The target is a UPF0033 domain-containing protein from Bacteroidales, possibly a single domain of it. The site is a largely helical surface bordered by loops, mixing charged and nonpolar side chains.

Target sequence: MTLIDTKGQLCPAPLILAKKGIQEAAQGEEIEILTDNETSFHNLKNYLKELKLTPTITKQENVHILKLYKTDTLVDELNPASFCETPIKPTYVVAIKSEFMGTGDDEIGHLLMEAFLDSLLESDKLPSAILLYNSGVKIALKETVTARSLQELENIGVPIYACGKCLEYYNVKEMIAVGMISNMFSITKLLTEAGHVIYP

Starting antibody Fv: VH: EVQLLESGGGLVQPGGSLRLSCAASGITFKSRTDMYWVRQAPGKGLEWIGSITFSKHALTYYADSAKGRFTISRDNSKNTLYLQMNSLRAEDTAVYYCARSDASRYYGMDLWGQGTLVTVSS VL: DIQMTQSPSSLSASVGDRVTITCQASESVSSSWFAWYQQKPGKAPKLLIYRASSLESGVPSRFSGSGSGTDFTLTISSLQPEDFATYYCQQIWDLKTQTATFGGGTKVEIK

Modelled complex:
């Protein structure tokens, strides 16, 4: 059984976690999704319906429990975030334009970026997305220390988007280890719709 | 001086349960400190059992030999790491070590406890 | 899961010898997450090398690590009496599965 615990999470995190858990589950494996939010519960139901998955739904104390079995579903074809029907409260987005935090010496810039990502993991308020473009895509490549920090952020429901054109330019598209490949139209939309944007 | 000390080992029958503790002294569990359980059967090599990550989200990961039977947790107020072992089998007989990785020094288990022996036998 | 194969499983050597231990992963592993350990009988393991080639504090300079991808090597340039031990390689974080794997160990004995 694969357990997907989304309690305490707000859109799009519960849907991101559900996608990941369904992708990782073995064929025919039982999957259990937990949520303590009525909006997330509704969005999860709509997401699963579009994947042609029909959960058995129960409720215990304020937690919705959605049980289902892994089938031959093409999870990669749907963007989980598009199933957020209720307006998301103003949140912030992290836009990473360089593999270095700040401007100056490259060695300290690398160390600062590592520390920044690890500090995000400890934050009470997680970003609604992390966007990587220009040389910033390099922090998601295998062999990088930062790829682990990004993987942990993705594991707790923070979507990570990397500019595909940038990956092609640097000739590293095959080396990406974390995140989803995206385009500038989608990245621009996330930037313009964010309540706040942080450029580290 | 920083030390890790395991406790809770002993003799247990197959199918039984046991809870191991790993107490840290000389430091508190920091952000950026990953913790691990590693075991070694008599005369055999090292086997990673599972990990718990440094963040407040405390993500846990397990070897296939441990999944569904073992649970890692920690109590930061007590500076203590735990391993709950259920449905124990004879092949779980080993010395169990706790270890940490200081993420600021990147990516090795740089501090180990002395180990505690678990014997699963009728 | 990634399998880590150490060679040789044991060896006999004399003080002063150059000793080479190899570790082969079943698939590419990140050098950032690759380490070597020494374990003496009755003792807990001790970290020697992290990030494939970085020497842990207090480890003598006769120890060195090298390699990337699937092939890694621990070298002792001039074996000393205190180096008789079992050596383990490890990948500590697989980005795909978040699991760790030790190699099977290499026992270094006095000839």
């Amino acid at each position: 059984m694969t357990l997907i615990d989304t309690k305490g999470q707000l859109c799009p995190a519960p849907l991101i976690l559900a996608k990941k858990g369904i992708q990782e589950a073995a064929q025919g494996e039982e999957i259990e999704i937990l949520t303590d939010n009525e909006t997330s519960f509704h969005n999860l139901k709509n997401y699963l319906k579009e994947l042609k998955l029909t959960p058995t739904i129960t409720k215990q104390e304020n937690v919705h429990i959605l049980k289902l079995y892994k089938t031959d579903t093409l999870v990669d074809e749907l963007n989980p975030a598009s199933f957020c029907e209720t307006p998301i409260k103003p949140t912030y987005v992290v836009a990473i334009k360089s593999e270095f935090m700040g401007t100056g010496d490259d060695e300290i810039g690398h160390l600062l970026m590592e520390a920044f990502l690890d500090s995000l993991l400890e934050s009470d308020k997680l970003p609604s997305a992390i966007l990587l473009y220009n040389s910033g895509v390099k922090i998601a490549l295998k062999e990088t220390v930062t790829a682990r920090s990004l993987q942990e952020l993705e594991n707790i429901g923070v979507p990570i988007y990397a500019c595909g054109k940038c990956l092609e330019y640097y000739n590293v598209k095959e080396m990406i280890a974390v995140g989803m490949i995206s385009n500038m139209f989608s990245i621009t939309k996330l930037l313009t719709e964010a309540g706040h944007v942080i450029y580290p | 001086e920083v030390q890790l000390l395991e406790s809770g080992g002993g003799l247990v029958q197959p199918g039984g349960s046991l809870r191991l503790s790993c107490a840290a002294s000389g430091i508190t569990f920091k952000s950026r400190t990953d913790m691990y359980w590693v075991r070694q059967a008599p005369g055999k090599g090292l086997e990673w059992i599972g990990s718990i990550t440094f963040s407040k989200h405390a993500l846990t990961y397990y070897a296939d030999s441990a999944k569904g039977r073992f649970t890692i947790s920690r109590d930061n107020s007590k500076n203590t790491l735990y391993l709950q072992m259920n449905s124990l089998r004879a092949e779980d007989t080993a010395v169990y070590y706790c270890a940490r990785s200081d993420a600021s020094r990147y990516y090795g288990m740089d501090l180990w406890g002395q180990g505690t022996l678990v014997t699963v036998s009728s | 899961d990634i399998q880590m194969t150490q060679s040789p499983s044991s060896l006999s050597a004399s003080v002063g010898d150059r000793v080479t231990i190899t570790c082969q992963a079943s698939e590419s592993v990140s050098s950032s997450w690759f380490a070597w350990y020494q374990q003496k009988p009755g003792k807990a393991p001790k970290l020697l090398i992290y990030r494939a080639s970085s020497l842990e504090s207090g480890v003598p300079s006769r120890f060195s690590g090298s390699g990337s991808g699937t092939d890694f090597t621990l070298t002792i340039s001039s074996l000393q009496p205190e180096d008789f031990a079992t050596y383990y390689c490890q990948q500590i974080w697989d980005l795909k599965t978040q699991t760790a794997t030790f190699g099977g160990g290499t026992k270094v004995e006095i000839k």

Antibody residues are marked HC (heavy chain) or LC (light chain) and numbered sequentially along each chain; unmarked residues are the target's. All structures and binding effects come from computer modelling, not measurement. Each step alters the incumbent, the best design so far.

What does HC S31T + Y107S do?

Result: The prediction is about level, so the incumbent stays. HC Ser31 only grazes Glu122, and threonine makes no lasting contact. Serine gives up HC Tyr107's packing on Val145, but LC Trp33 now meets that valine, perhaps compensating.

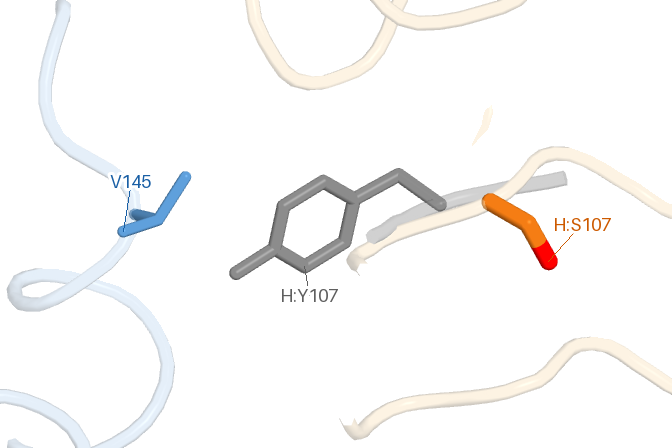
HC Y107S near target Val145, with the old side chain gray, the new one orange and target residues blue. Here and below, any dashes link polar atoms that lie close in one sampled model; some don't hold up in repeat predictions, and the text doesn't count them.

How does HC K56T + LC S30G fare?

Result: It comes out far behind in the prediction and is dropped. HC Lys56 forms a salt bridge with Asp124 and hydrogen-bonds to the backbone of Glu122 and Ser123, while LC Ser30 bonds to Glu143. The variant has no reliable modelled pose, and either loss could be responsible.

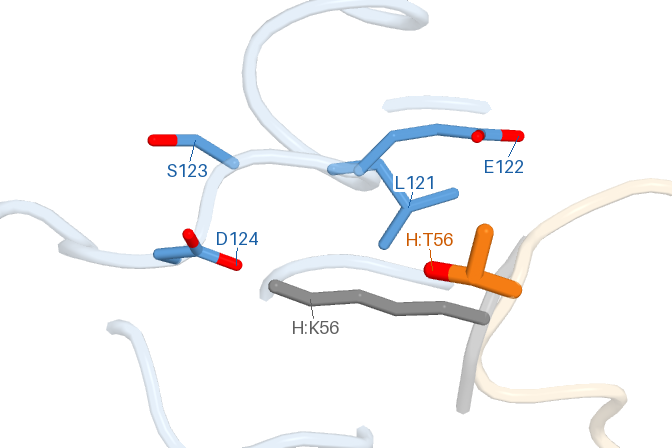
HC K56T with target Leu121, Glu122, Ser123 and Asp124.

What happens with HC A103R?

Result: This is expected to be a stronger binder and becomes the incumbent. Alanine in CDR-H3 makes no steady contact, whereas the long, positive arginine reaches both Asp118 and Glu152. Those salt bridges apparently outweigh repulsion from nearby Arg148.

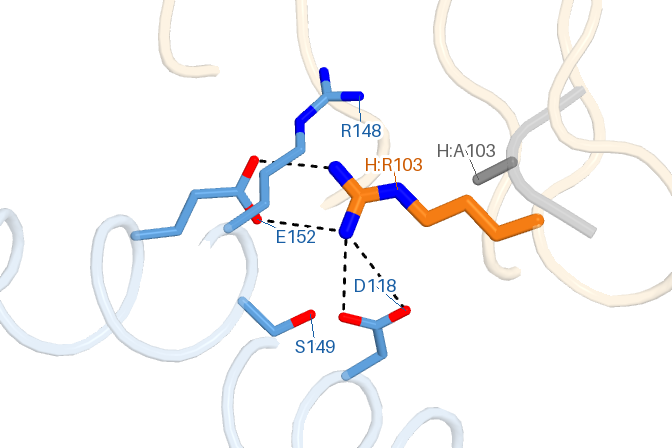
HC A103R with target Asp118, Arg148, Ser149 and Glu152.

What about HC D34I + S55I?

Result: A much weaker binder is expected, and neither change is kept. HC Ile34 cannot reproduce aspartate's salt bridge with Arg148 and hardly reaches it. HC Ile55 rests on Leu121 as serine does, but neighbouring HC Phe54 loses its packing on Asp118.

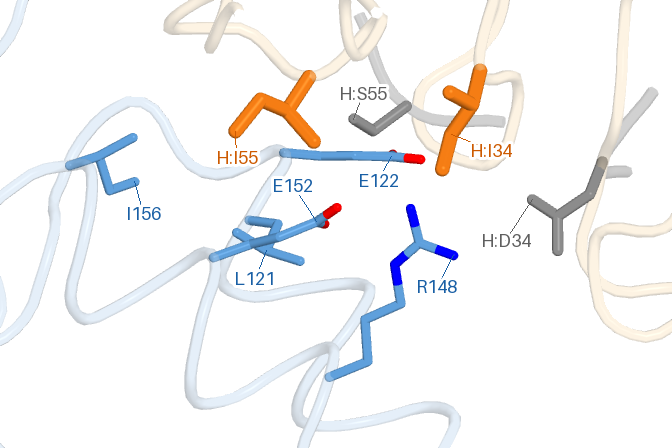
HC S55I + D34I with target Leu121, Glu122, Arg148, Glu152 and Ile156.

Where does HC D34I + L59T land?

Result: It lands far behind in the prediction, so the incumbent holds. The pair removes the same acid and shortens HC Leu59, which lies against Glu152 and Ile156. No dependable pose emerges. D34I is common to two large setbacks, though never tested alone.

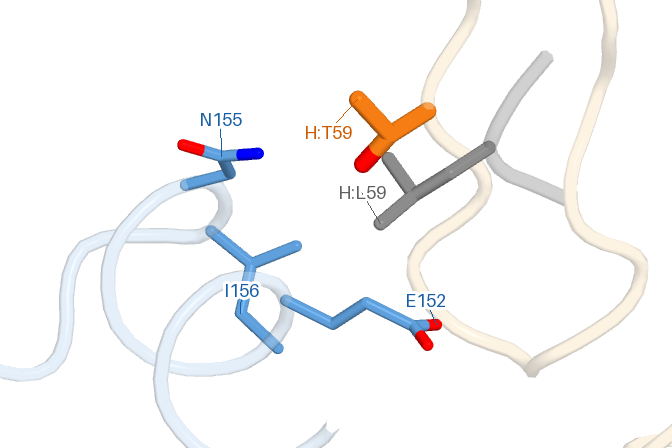
HC L59T with target Glu152, Asn155 and Ile156.

How does LC S32L + L95W compare?

Result: The pair comes out ahead in the prediction and is carried forward. In CDR-L1, LC Leu32 packs against Thr144, where serine only brushes Val145. In CDR-L3, tryptophan trades leucine's packing on Ala147, Arg148 and Gln151 for Lys142 and Ala177, keeping a backbone hydrogen bond to Gln151. Either larger side chain may help by covering more surface.

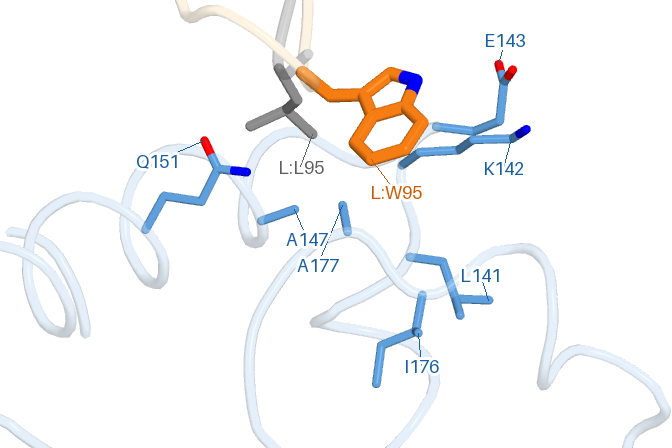
LC L95W with target Lys142, Ala147, Gln151 and Ala177.

What is the effect of HC F54Y?

Result: The variant is expected to be a weaker binder and is set aside. Phenylalanine in CDR-H2 lies across Asp118, Leu121 and Glu122. Tyrosine gains a hydrogen bond to the backbone of Asp118 but keeps only the Glu122 packing, seemingly a poor exchange.

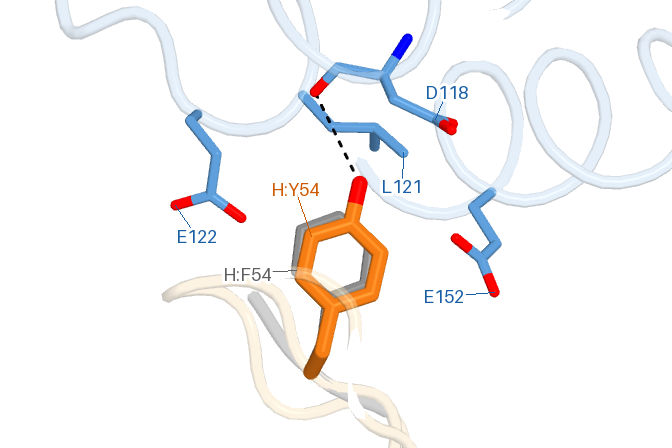
HC F54Y with target Asp118, Leu121, Glu122 and Glu152, the old binder overlaid on the new pose.

And HC F54L?

Result: The prediction puts it far behind, leaving phenylalanine in place. Leucine holds none of the ring's contacts, and HC Arg103 loses its salt bridge with Asp118. Hydrophobicity alone seems insufficient without the ring's reach and flat face.

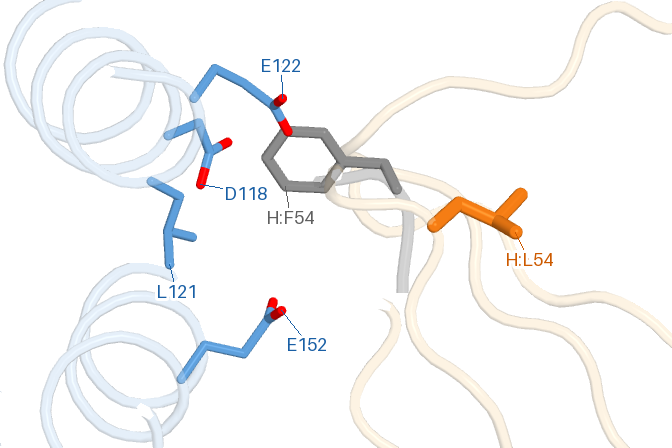
HC F54L with target Asp118, Leu121, Glu122 and Glu152.

What follows from HC R103P + LC W95L?

Result: This pair is expected to bind much more weakly and is discarded. Proline forfeits both of arginine's salt bridges, and LC Leu95 settles on Ala147 and Arg148 instead of Lys142 and Ala177. HC Phe54 also loses its packing, suggesting a wider disturbance.

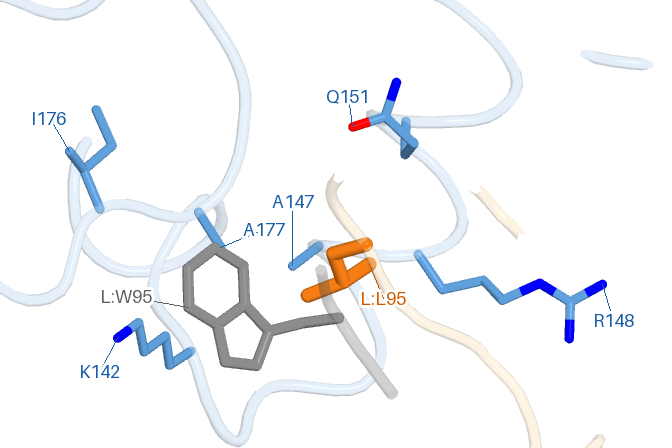
LC W95L with target Lys142, Ala147, Arg148 and Ala177.

How does HC F54V + L59H turn out?

Result: It finishes far behind in the prediction, and the incumbent remains. Valine, like leucine, finds no stable contact at HC position 54. HC His59 only skims Asn155, whereas leucine packs against Glu152, Asn155 and Ile156. Both changes thin out the CDR-H2 packing.

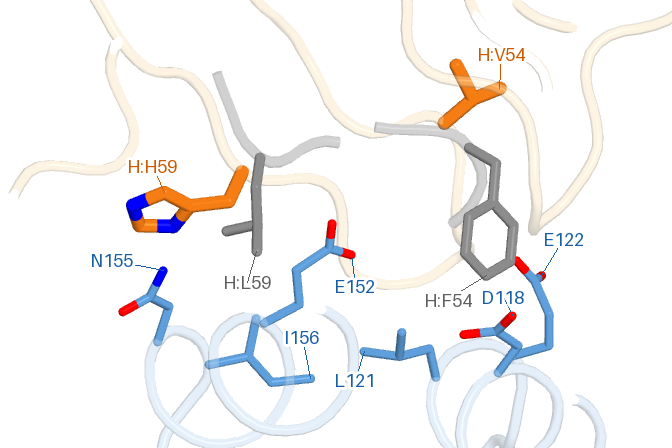
HC F54V + L59H with target Asp118, Leu121, Glu122, Glu152, Asn155 and Ile156.

What does HC S55R + LC W33F bring?

Result: A weaker binder is expected, so it is not kept. HC Arg55 stays on Leu121 and adds salt bridges with Asp118 and Glu152, but HC Phe54 loses its packing, perhaps through crowding. The smaller LC Phe33 retains tryptophan's contact with Arg148 but misses Val145.

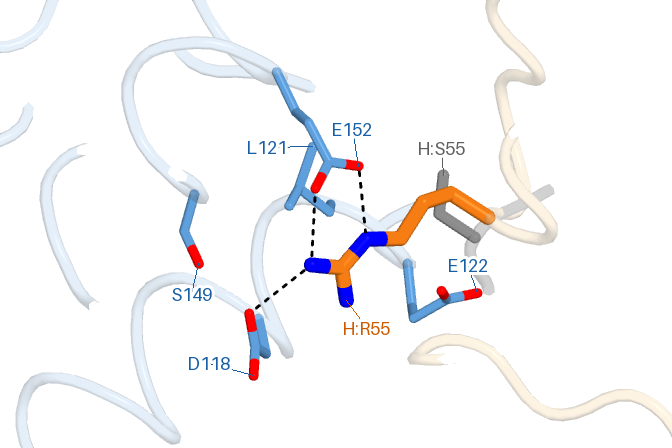
HC S55R with target Asp118, Leu121, Glu122 and Glu152.

Where does HC S55N + Y106E stand?

Result: It comes out behind in the prediction and is dropped. HC Asn55 keeps Leu121 and adds a hydrogen bond to Glu152. In CDR-H3, however, glutamate abandons tyrosine's packing on Leu111, Glu114 and Val145 and its hydrogen bond to Glu114. Replacing a ring with an acid near another acid may be the cost.

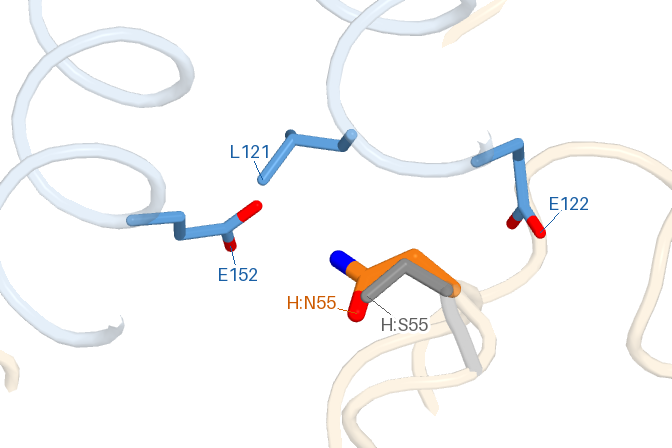
HC S55N with target Leu121, Glu122 and Glu152.

What comes of HC S55H + LC L32S?

Result: The design is expected to be a stronger binder and takes over as incumbent. HC His55 extends serine's packing from Leu121 to Glu122 and hydrogen-bonds to Glu152, a combination suited to its polar ring. Restoring LC Ser32 gives up the Thr144 contact, so that leucine appears dispensable, though neither change is isolated.

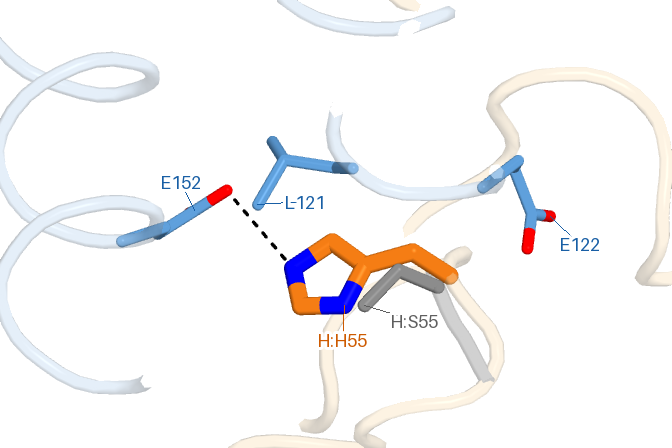
HC S55H with target Leu121, Glu122 and Glu152.

How does LC S28V + S30Y perform?

Result: It moves ahead in the prediction, and both changes stay. LC Val28 loses serine's faint touch on Glu143. LC Tyr30 trades a hydrogen bond to the Glu143 backbone for packing across Lys142 and Glu143, while LC Ser32 and LC Trp33 gain bonds to that loop's backbone. A better-seated CDR-L1 may explain the gain, which comes despite losing the salt bridge from HC Asp34 to Arg148.

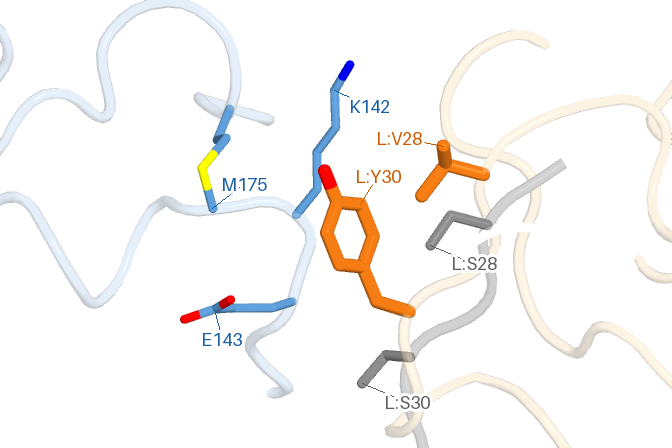
LC S30Y + S28V with target Lys142, Glu143 and Met175.

What happens with LC W33S + W95Q?

Result: The variant is expected to be a far weaker binder and is rejected. Both tryptophans bond to the Lys142 backbone and pack against Arg148. LC Ser33 loses contact altogether, while LC Gln95 bonds to Gln151 and the Ala177 backbone but packs only on Ala177. These polar contacts apparently cannot replace the broad rings.

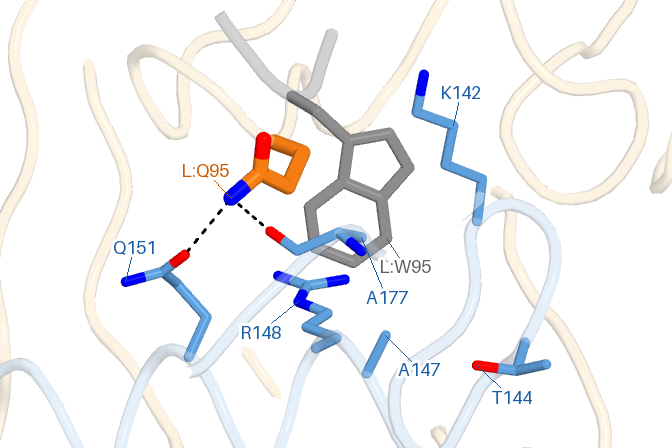
LC W95Q with target Lys142, Ala147, Arg148, Gln151 and Ala177.

The best design overall carries HC S55H + A103R and LC S28V + S30Y + L95W. It has a confidently modelled interface and is expected to be a much stronger binder than the start.

Final sequences: VH: EVQLLESGGGLVQPGGSLRLSCAASGITFKSRTDMYWVRQAPGKGLEWIGSITFHKHALTYYADSAKGRFTISRDNSKNTLYLQMNSLRAEDTAVYYCARSDRSRYYGMDLWGQGTLVTVSS VL: DIQMTQSPSSLSASVGDRVTITCQASEVVYSSWFAWYQQKPGKAPKLLIYRASSLESGVPSRFSGSGSGTDFTLTISSLQPEDFATYYCQQIWDWKTQTATFGGGTKVEIK

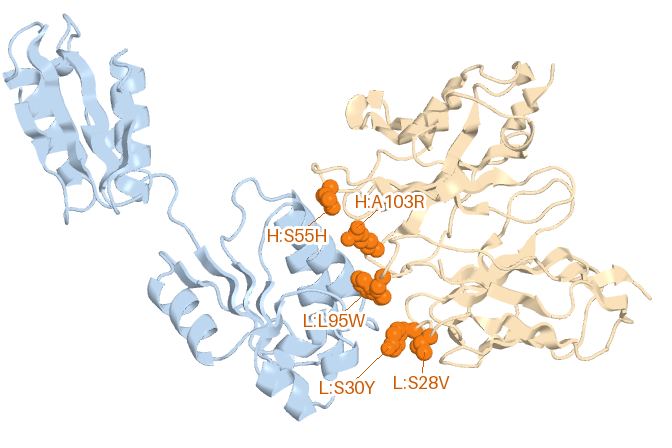
The final complex, with the target pale blue, the binder pale orange and side chains differing from the start as orange spheres.

For this target, the predictions favor positive charge facing its acids: HC Arg103 between Asp118 and Glu152, with HC Arg32 at Asp118 and HC Lys56 at Asp124. Around Leu121, Glu122 and Ile156, they favor phenylalanine at HC 54, a polar ring at HC 55 and leucine at HC 59. From Lys142 to Gln151, they favor broad aromatics: LC Tyr30, LC Trp33 and LC Trp95. Only HC Arg103 and HC Phe54 are supported by single changes; the rest rely on paired changes or modelled contacts.

The predictions argue against smaller aliphatic residues or tyrosine at HC 54 and, less certainly, against isoleucine at HC 34 or shrinking the LC tryptophans. Extra hydrogen bonds or salt bridges are best avoided when they come at the expense of aromatic packing.